Sequence changes in a minibinder against an Intrasporangiaceae acyl dehydratase

A methionine near the start of a helix marks the binding site on the target, an acyl dehydratase from Intrasporangiaceae. Around it lie an alanine-rich helical surface, the edge of a β-strand and several loops. No assay was performed, and all structures and effects on binding were computed.

Target sequence: MARERAQVSVGEAIGPVTVPVTRQTLVDYANASGDQNPIHQDEEFAKQVGLPDVIAHGMWTMAAAAGVVADWAGDAGRVESVRTRFTAMVVVPRDGASVEVSGVVTDVTDDGVASIDITAVADGTKVLGRCSATVRLD

Starting binder sequence: ETSKEYAVSFAKAFLKRLDKKGKNYDVTINVYKDEEDGEVIYDINFKENDKGESRIPVNSDDYYPPF

The 67-residue binder laid its helix across target Y29, S33, M59, M62, A63 and A66. Its second strand paired with target E80, V82 and T84, and its C-terminal tail reached the loop around target F86. Each mutant was compared with the parent sequence, meaning the best design at that point, and changes were carried forward only where stated.

(1) Next to the parent sequence, the P65->F mutant was predicted to bind equally well. Neither proline nor phenylalanine at this position in the binder's tail made a lasting contact with the target, so the ring apparently added no useful interface in this model. Elsewhere, binder F10 gained a contact with target V82.

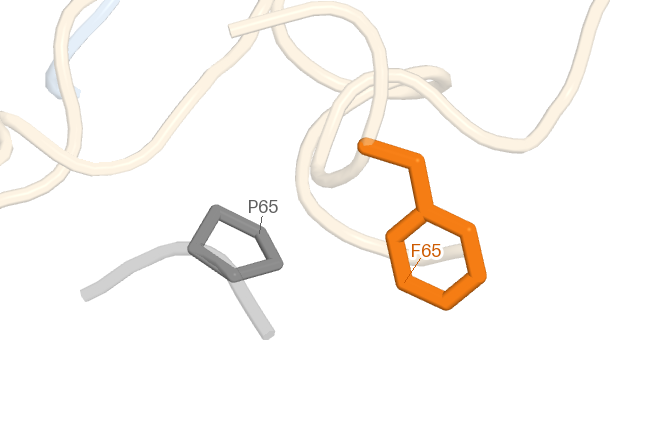
P65->F, with the old binder laid onto the new pose and no target residue near enough to draw; close-ups show old side chains in gray, new ones in orange and target residues in blue. Each close-up shows one of several predicted models, with close polar atoms joined by dashes; only those that persist from model to model count as bonds in the text.

(2) With Y42->F, the modelled complex stayed as stable as before. In the binder's second strand, F42 kept the tyrosine's contacts with target M59 and F86 and its main-chain hydrogen bond to T84, and also reached M62. The hydroxyl therefore seemed dispensable among these nonpolar neighbors.

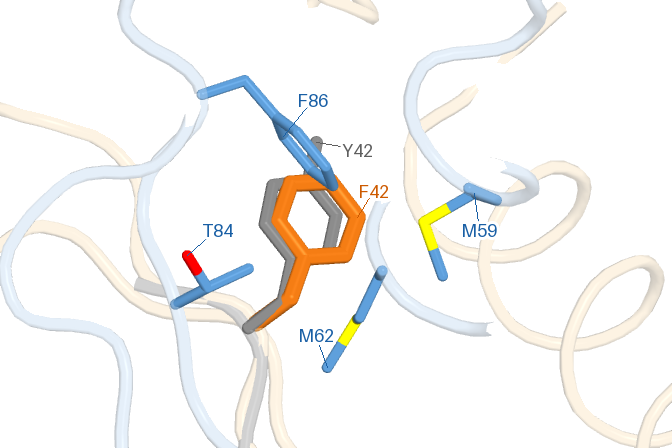
Y42->F beside target M59, M62, T84 and F86.

(3) When I44->P was made, the binder was predicted to bind far worse. I44, in the same strand, had rested against target M62 and shared a backbone hydrogen bond with V82, whereas the mutant could not be placed reliably on the target. Proline lacks an amide hydrogen and fits poorly in β-strands, so it probably disrupted the pairing.

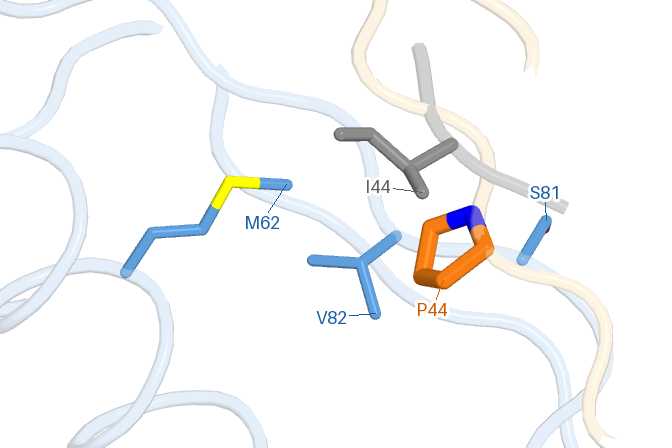
I44->P with target M62, S81 and V82.

(4) For predicted binding, I44->V was inconsequential. Valine retained both the contact with target M62 and the backbone bond to V82. Like isoleucine, it is β-branched and suited to a strand, and the missing carbon appeared to matter little.

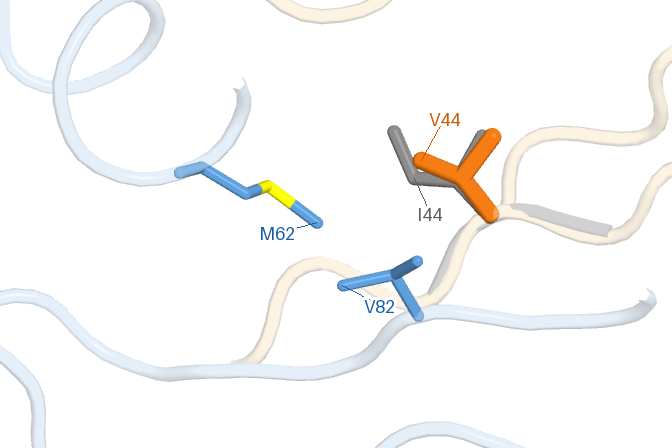
I44->V next to target M62 and V82.

(5) If Y42->L were made, binding would probably be compromised. The model no longer settled on a dependable arrangement, leaving no assurance that this strand position still met target M59, F86 or T84. Because phenylalanine had been tolerated, the space between M59 and F86 probably called for a flat aromatic ring, with hydrophobicity alone being insufficient.

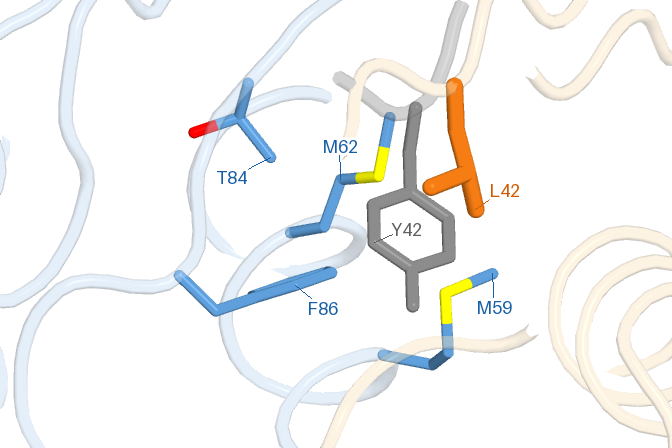
Y42->L amid target M59, M62, T84 and F86.

(6) For the binder carrying Y6->N, the computed association was on par with that of the parent sequence. Early in the binder's helix, Y6 had touched target D35 and M59, and the smaller asparagine kept only M59. Binder I41 also lost touch with target R85. Neither lost contact seemed essential.

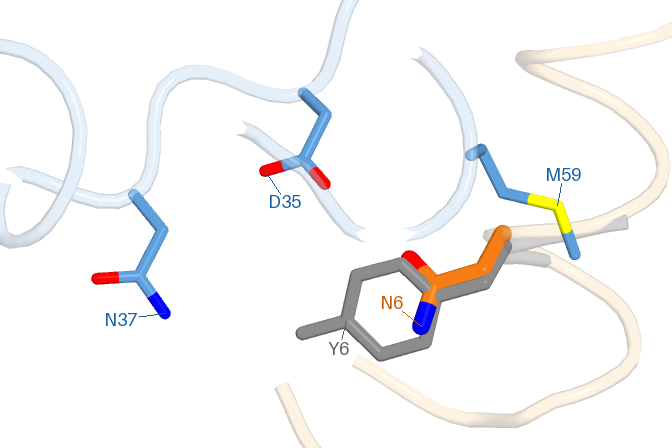
Y6->N near target D35, N37 and M59.

(7) Compared with the parent sequence, the R17->E/Y25->F mutant was predicted to bind worse. R17, late in the binder's helix, had leaned on target A76, but glutamate found no stable partner. Position 25, in the first strand, only grazed target G77 with either ring. The salt bridge from binder D37 to target R130 also disappeared. The charge reversal or the missing hydroxyl could have been responsible, as neither was tested alone.

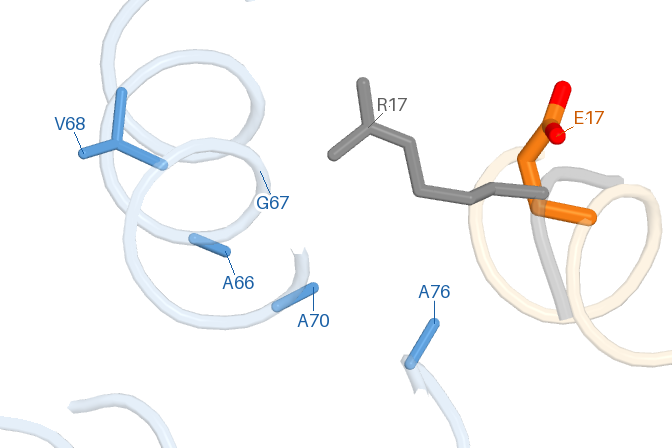
R17->E with target A66, G67, A70 and A76.

(8) Owing to F10->Y/L18->Y, the modelled complex weakened. In the binder's helix, F10 had covered target M59, M62 and A63, whereas Y10 met only M59. Y18, in the following loop, touched target A76 as leucine had. Binder Y6 lost target M59, and binder R17 lost target A76. A hydroxyl may have been unwelcome on the nonpolar patch beneath position 10, although the two changes were not separated.

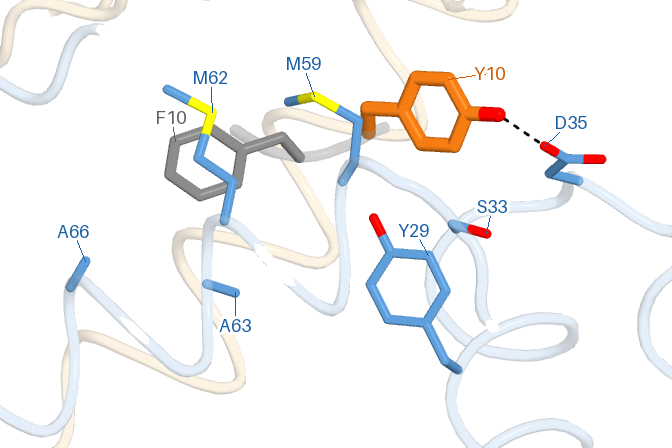
F10->Y among target Y29, M59, M62, A63 and A66.

(9) When F10->I was made, the binder was expected to bind equally well. Isoleucine likewise kept only target M59, but binder F14, one helical turn away, took over M62 and A63, which may have compensated. Binder D34 also gained a salt bridge to target R85. Binder R17 again lost target A76, suggesting that this contact was not decisive.

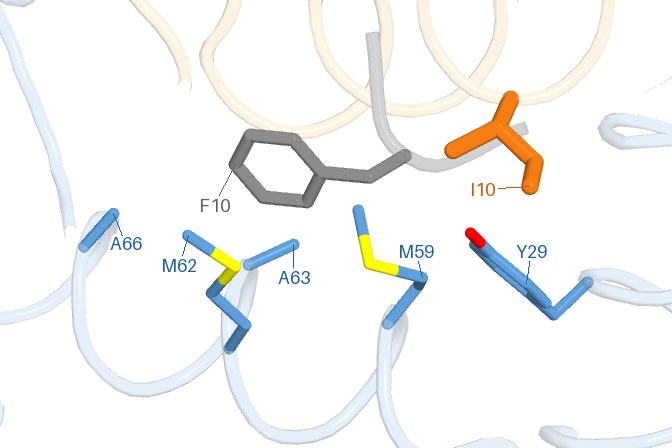
F10->I facing target Y29, M59, M62, A63 and A66.

(10) S9->M was inconsequential for computed binding. The serine in the binder's helix had touched target S33, and methionine extended this contact to G34 and D35. That stretch is largely polar and probably offered little reward for a longer hydrophobic side chain.

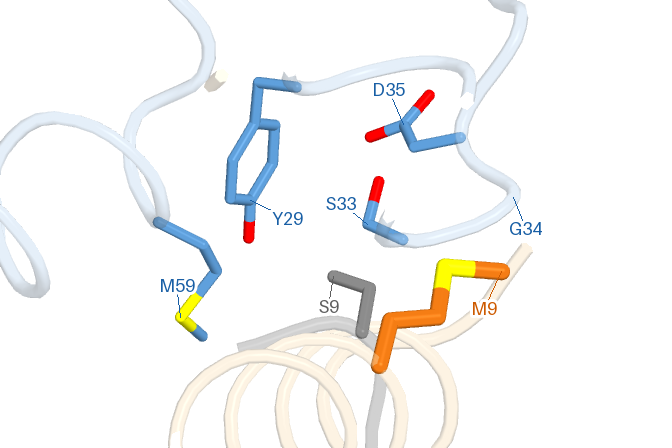
S9->M alongside target S33, G34 and D35.

(11) If F14->W were made, binding would probably be improved. From the binder's helix, F14 had reached only target A66, whereas tryptophan also covered G67, A70 and V79. Alanine and glycine leave room on a helix surface, which the broad indole ring plausibly filled. Nearby, binder A13 gained target A32 and S33, and binder K16 formed a hydrogen bond to the backbone of target A32. This mutant became the parent sequence.

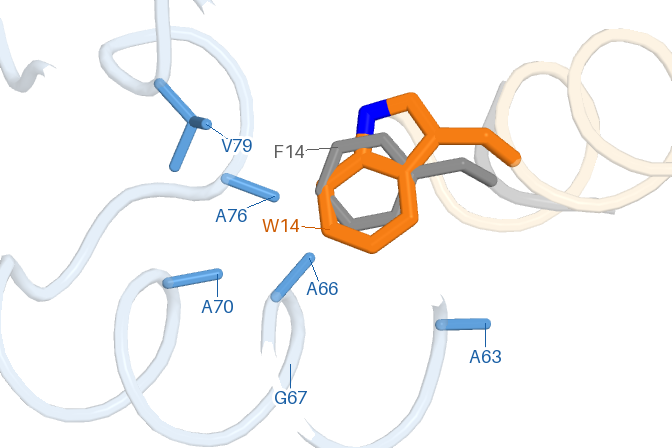
F14->W against target A66, G67, A70 and V79.

(12) For the binder carrying F46->Y, the predicted association was strongly disfavored relative to the parent sequence. F46, in the second strand, had lain along target V79, E80, S81 and V82, with a backbone hydrogen bond to E80. With tyrosine, no trustworthy pose emerged. The added hydroxyl may have been forced into a tight space without a hydrogen-bonding partner.

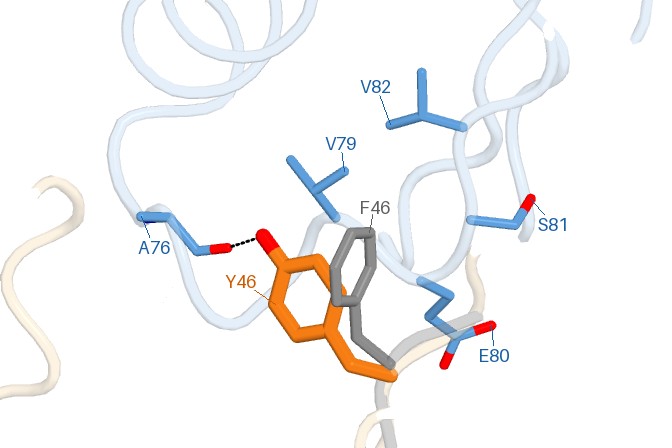
F46->Y with target A76, V79, E80, S81 and V82.

(13) Next to the parent sequence, the F67->W mutant was predicted to bind equally well. The binder's last residue had contacted target I55, G58, F86, A88 and M89. Tryptophan gave up F86, reached T87 and formed hydrogen bonds with the backbone of G58 and A88. These loops seemed to accommodate a larger ring by exchanging one set of contacts for another.

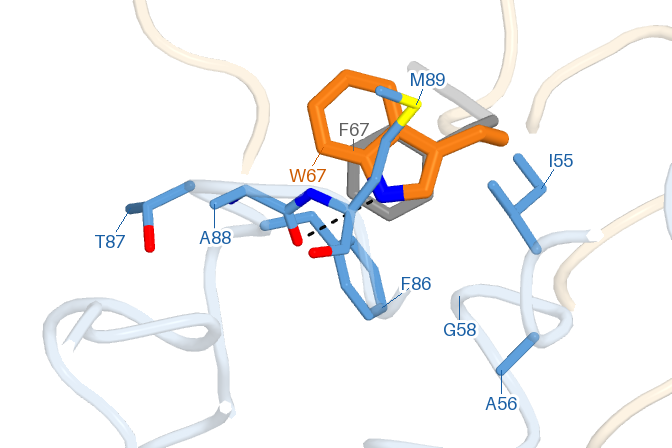
F67->W among target I55, G58, F86, T87, A88 and M89.

(14) With Y42->F/F67->Y, the modelled complex remained about as stable. Binder F42 preserved the strand's contacts with target M59, F86 and T84. In the tail, Y67 kept target F86, A88 and M89, lost I55 and made a main-chain hydrogen bond with G58, while binder Y6 lost its own bond to that glycine. Both positions again appeared to accept an alternative aromatic ring.

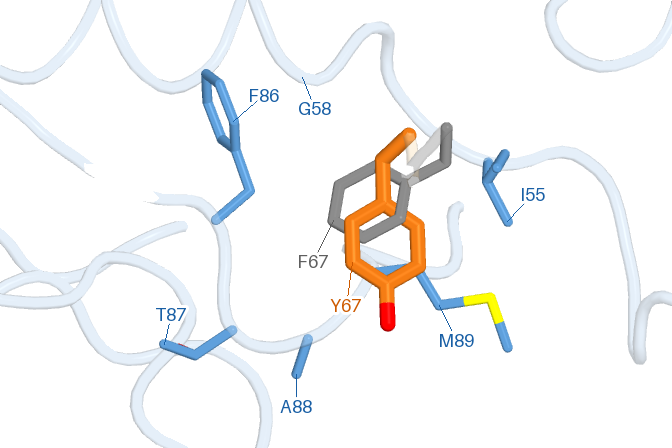
F67->Y beside target I55, G58, F86, A88 and M89.

(15) When E1->R/K16->R was made, the binder was expected to bind equally well. At the binder's N-terminus, E1 had placed a negative charge near target D35; arginine instead formed a salt bridge with it and a hydrogen bond to the G34 backbone. In the helix, R16 engaged target A32 as lysine had. Binder A13 lost target A32 and S33, which may have offset any gain, and a salt bridge from a flexible terminus is often worth little.

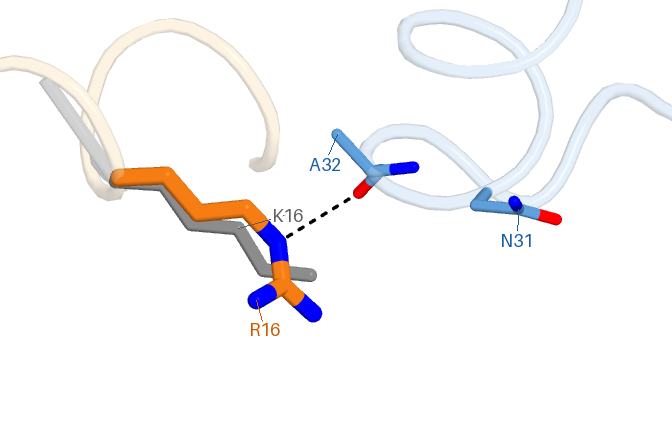
K16->R near target N31 and A32.

(16) For predicted binding, E1->M/P65->F was beneficial. Binder M1 rested against target D35 without the glutamate's repulsion, and binder Y6 touched D35 too. In the tail, where proline had made no lasting contact, F65 now met target M59 and F86. Charge relief and hydrophobic burial were both plausible causes, but neither could be credited alone: P65->F had been neutral in an earlier background, and E1->M was never tested separately. Both changes entered the parent sequence.

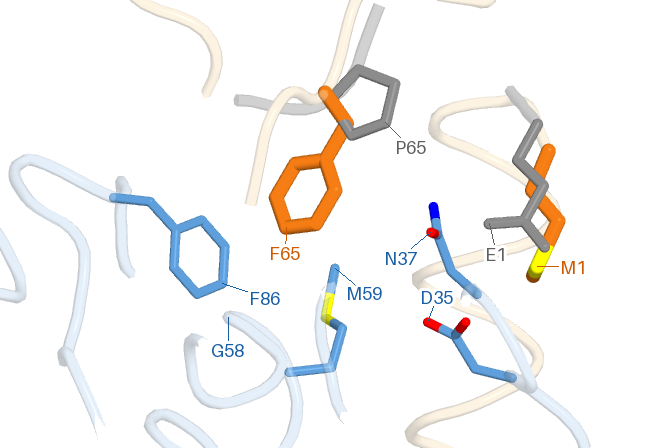
P65->F and E1->M with target D35, N37, G58, M59 and F86.

(17) If A13->I were made, binding would probably be improved. Isoleucine at this position in the binder's helix touched the same target residues as alanine, namely Y29, A32 and S33. Meanwhile, binder K16 lost target A32, and binder I44 lost target M62. The contacts alone did not explain the gain, though the larger side chain may have filled the gap more completely. The change was carried forward.

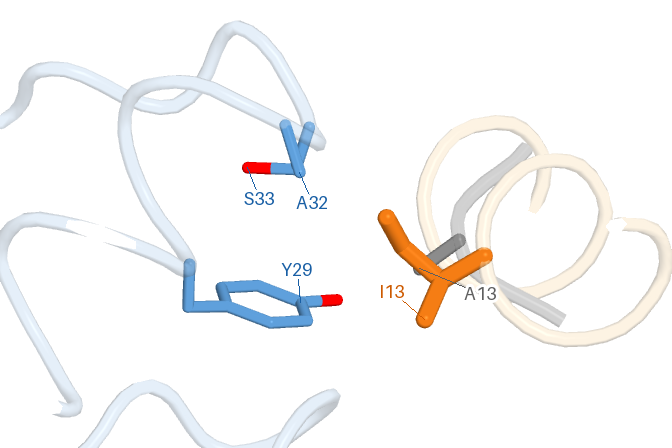
A13->I against target Y29, A32 and S33.

(18) For the binder carrying F65->Y, the computed association was disfavored relative to the parent sequence. In the tail, F65 had nestled against target G58, M59 and F86. Tyrosine kept F86 and formed a hydrogen bond to the G58 backbone, but lost M59. The new bond apparently did not repay the lost packing and the cost of taking a hydroxyl out of water.

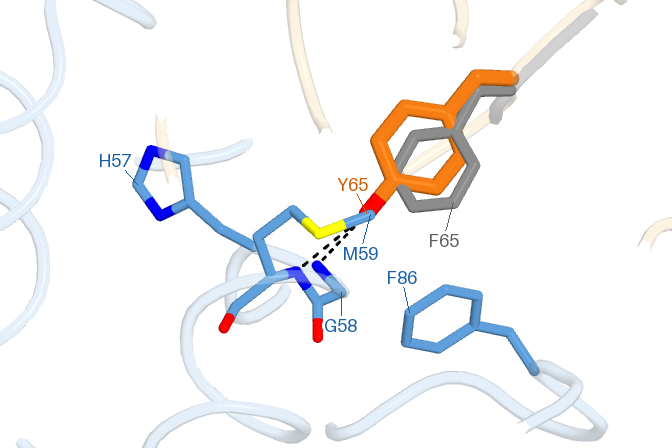
F65->Y beside target H57, G58, M59 and F86.

(19) Compared with the parent sequence, the I44->F mutant was predicted to bind equally well. Phenylalanine kept the strand's backbone bond to target V82 and restored the contact with M62, while binder F65 lost target G58. Together with the valine and proline mutants, this suggested that strand pairing mattered more here than side-chain size.

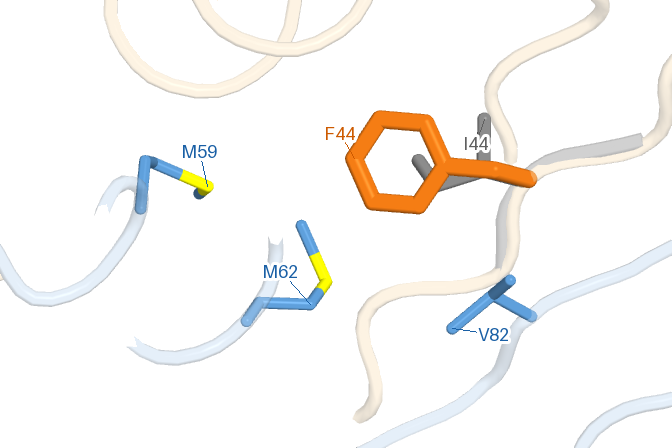
I44->F with target M59, M62 and V82.

The best design was the mutant from paragraph 17, carrying E1->M/A13->I/F14->W/P65->F. Its interface was modelled with confidence, and it was predicted to bind far better than the starting binder.

Final binder sequence: MTSKEYAVSFAKIWLKRLDKKGKNYDVTINVYKDEEDGEVIYDINFKENDKGESRIPVNSDDYYFPF

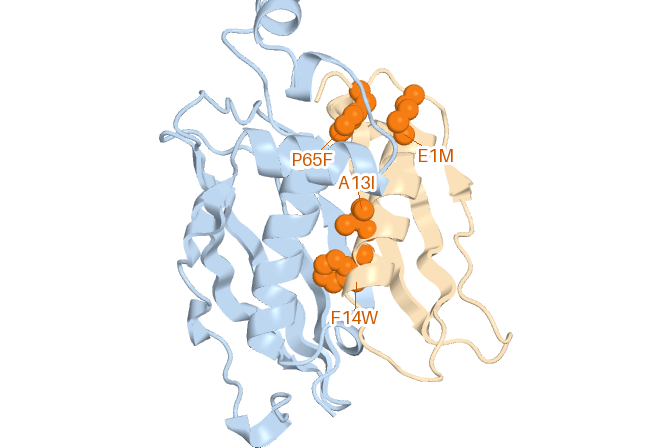
The final complex, with the target in pale blue, the binder in pale orange and side chains that differ from the start as orange spheres.

Overall, the predictions favored a binder strand paired with target E80, V82 and T84. Along it, binder position 42 needed an aromatic ring between target M59 and F86, position 44 accepted isoleucine, valine or phenylalanine, and position 46 preferred phenylalanine to tyrosine. On the binder's helix, the predictions favored tryptophan at 14 over target A66, G67, A70 and V79, isoleucine at 13 against target Y29, A32 and S33, and a nonpolar residue at 10 on target M59. Phenylalanine at binder position 65, against target M59 and F86, was favored together with methionine at position 1, beside target D35. Binder position 67 accepted phenylalanine, tyrosine or tryptophan.

The changes to avoid, according to the predictions, were proline at binder position 44, leucine at 42 and tyrosine at 46 or 65, as well as the pairs R17->E/Y25->F and F10->Y/L18->Y. Added polar contacts at the rim brought no clear predicted gain. The target appeared chiefly to reward close-fitting nonpolar side chains around an intact strand pairing.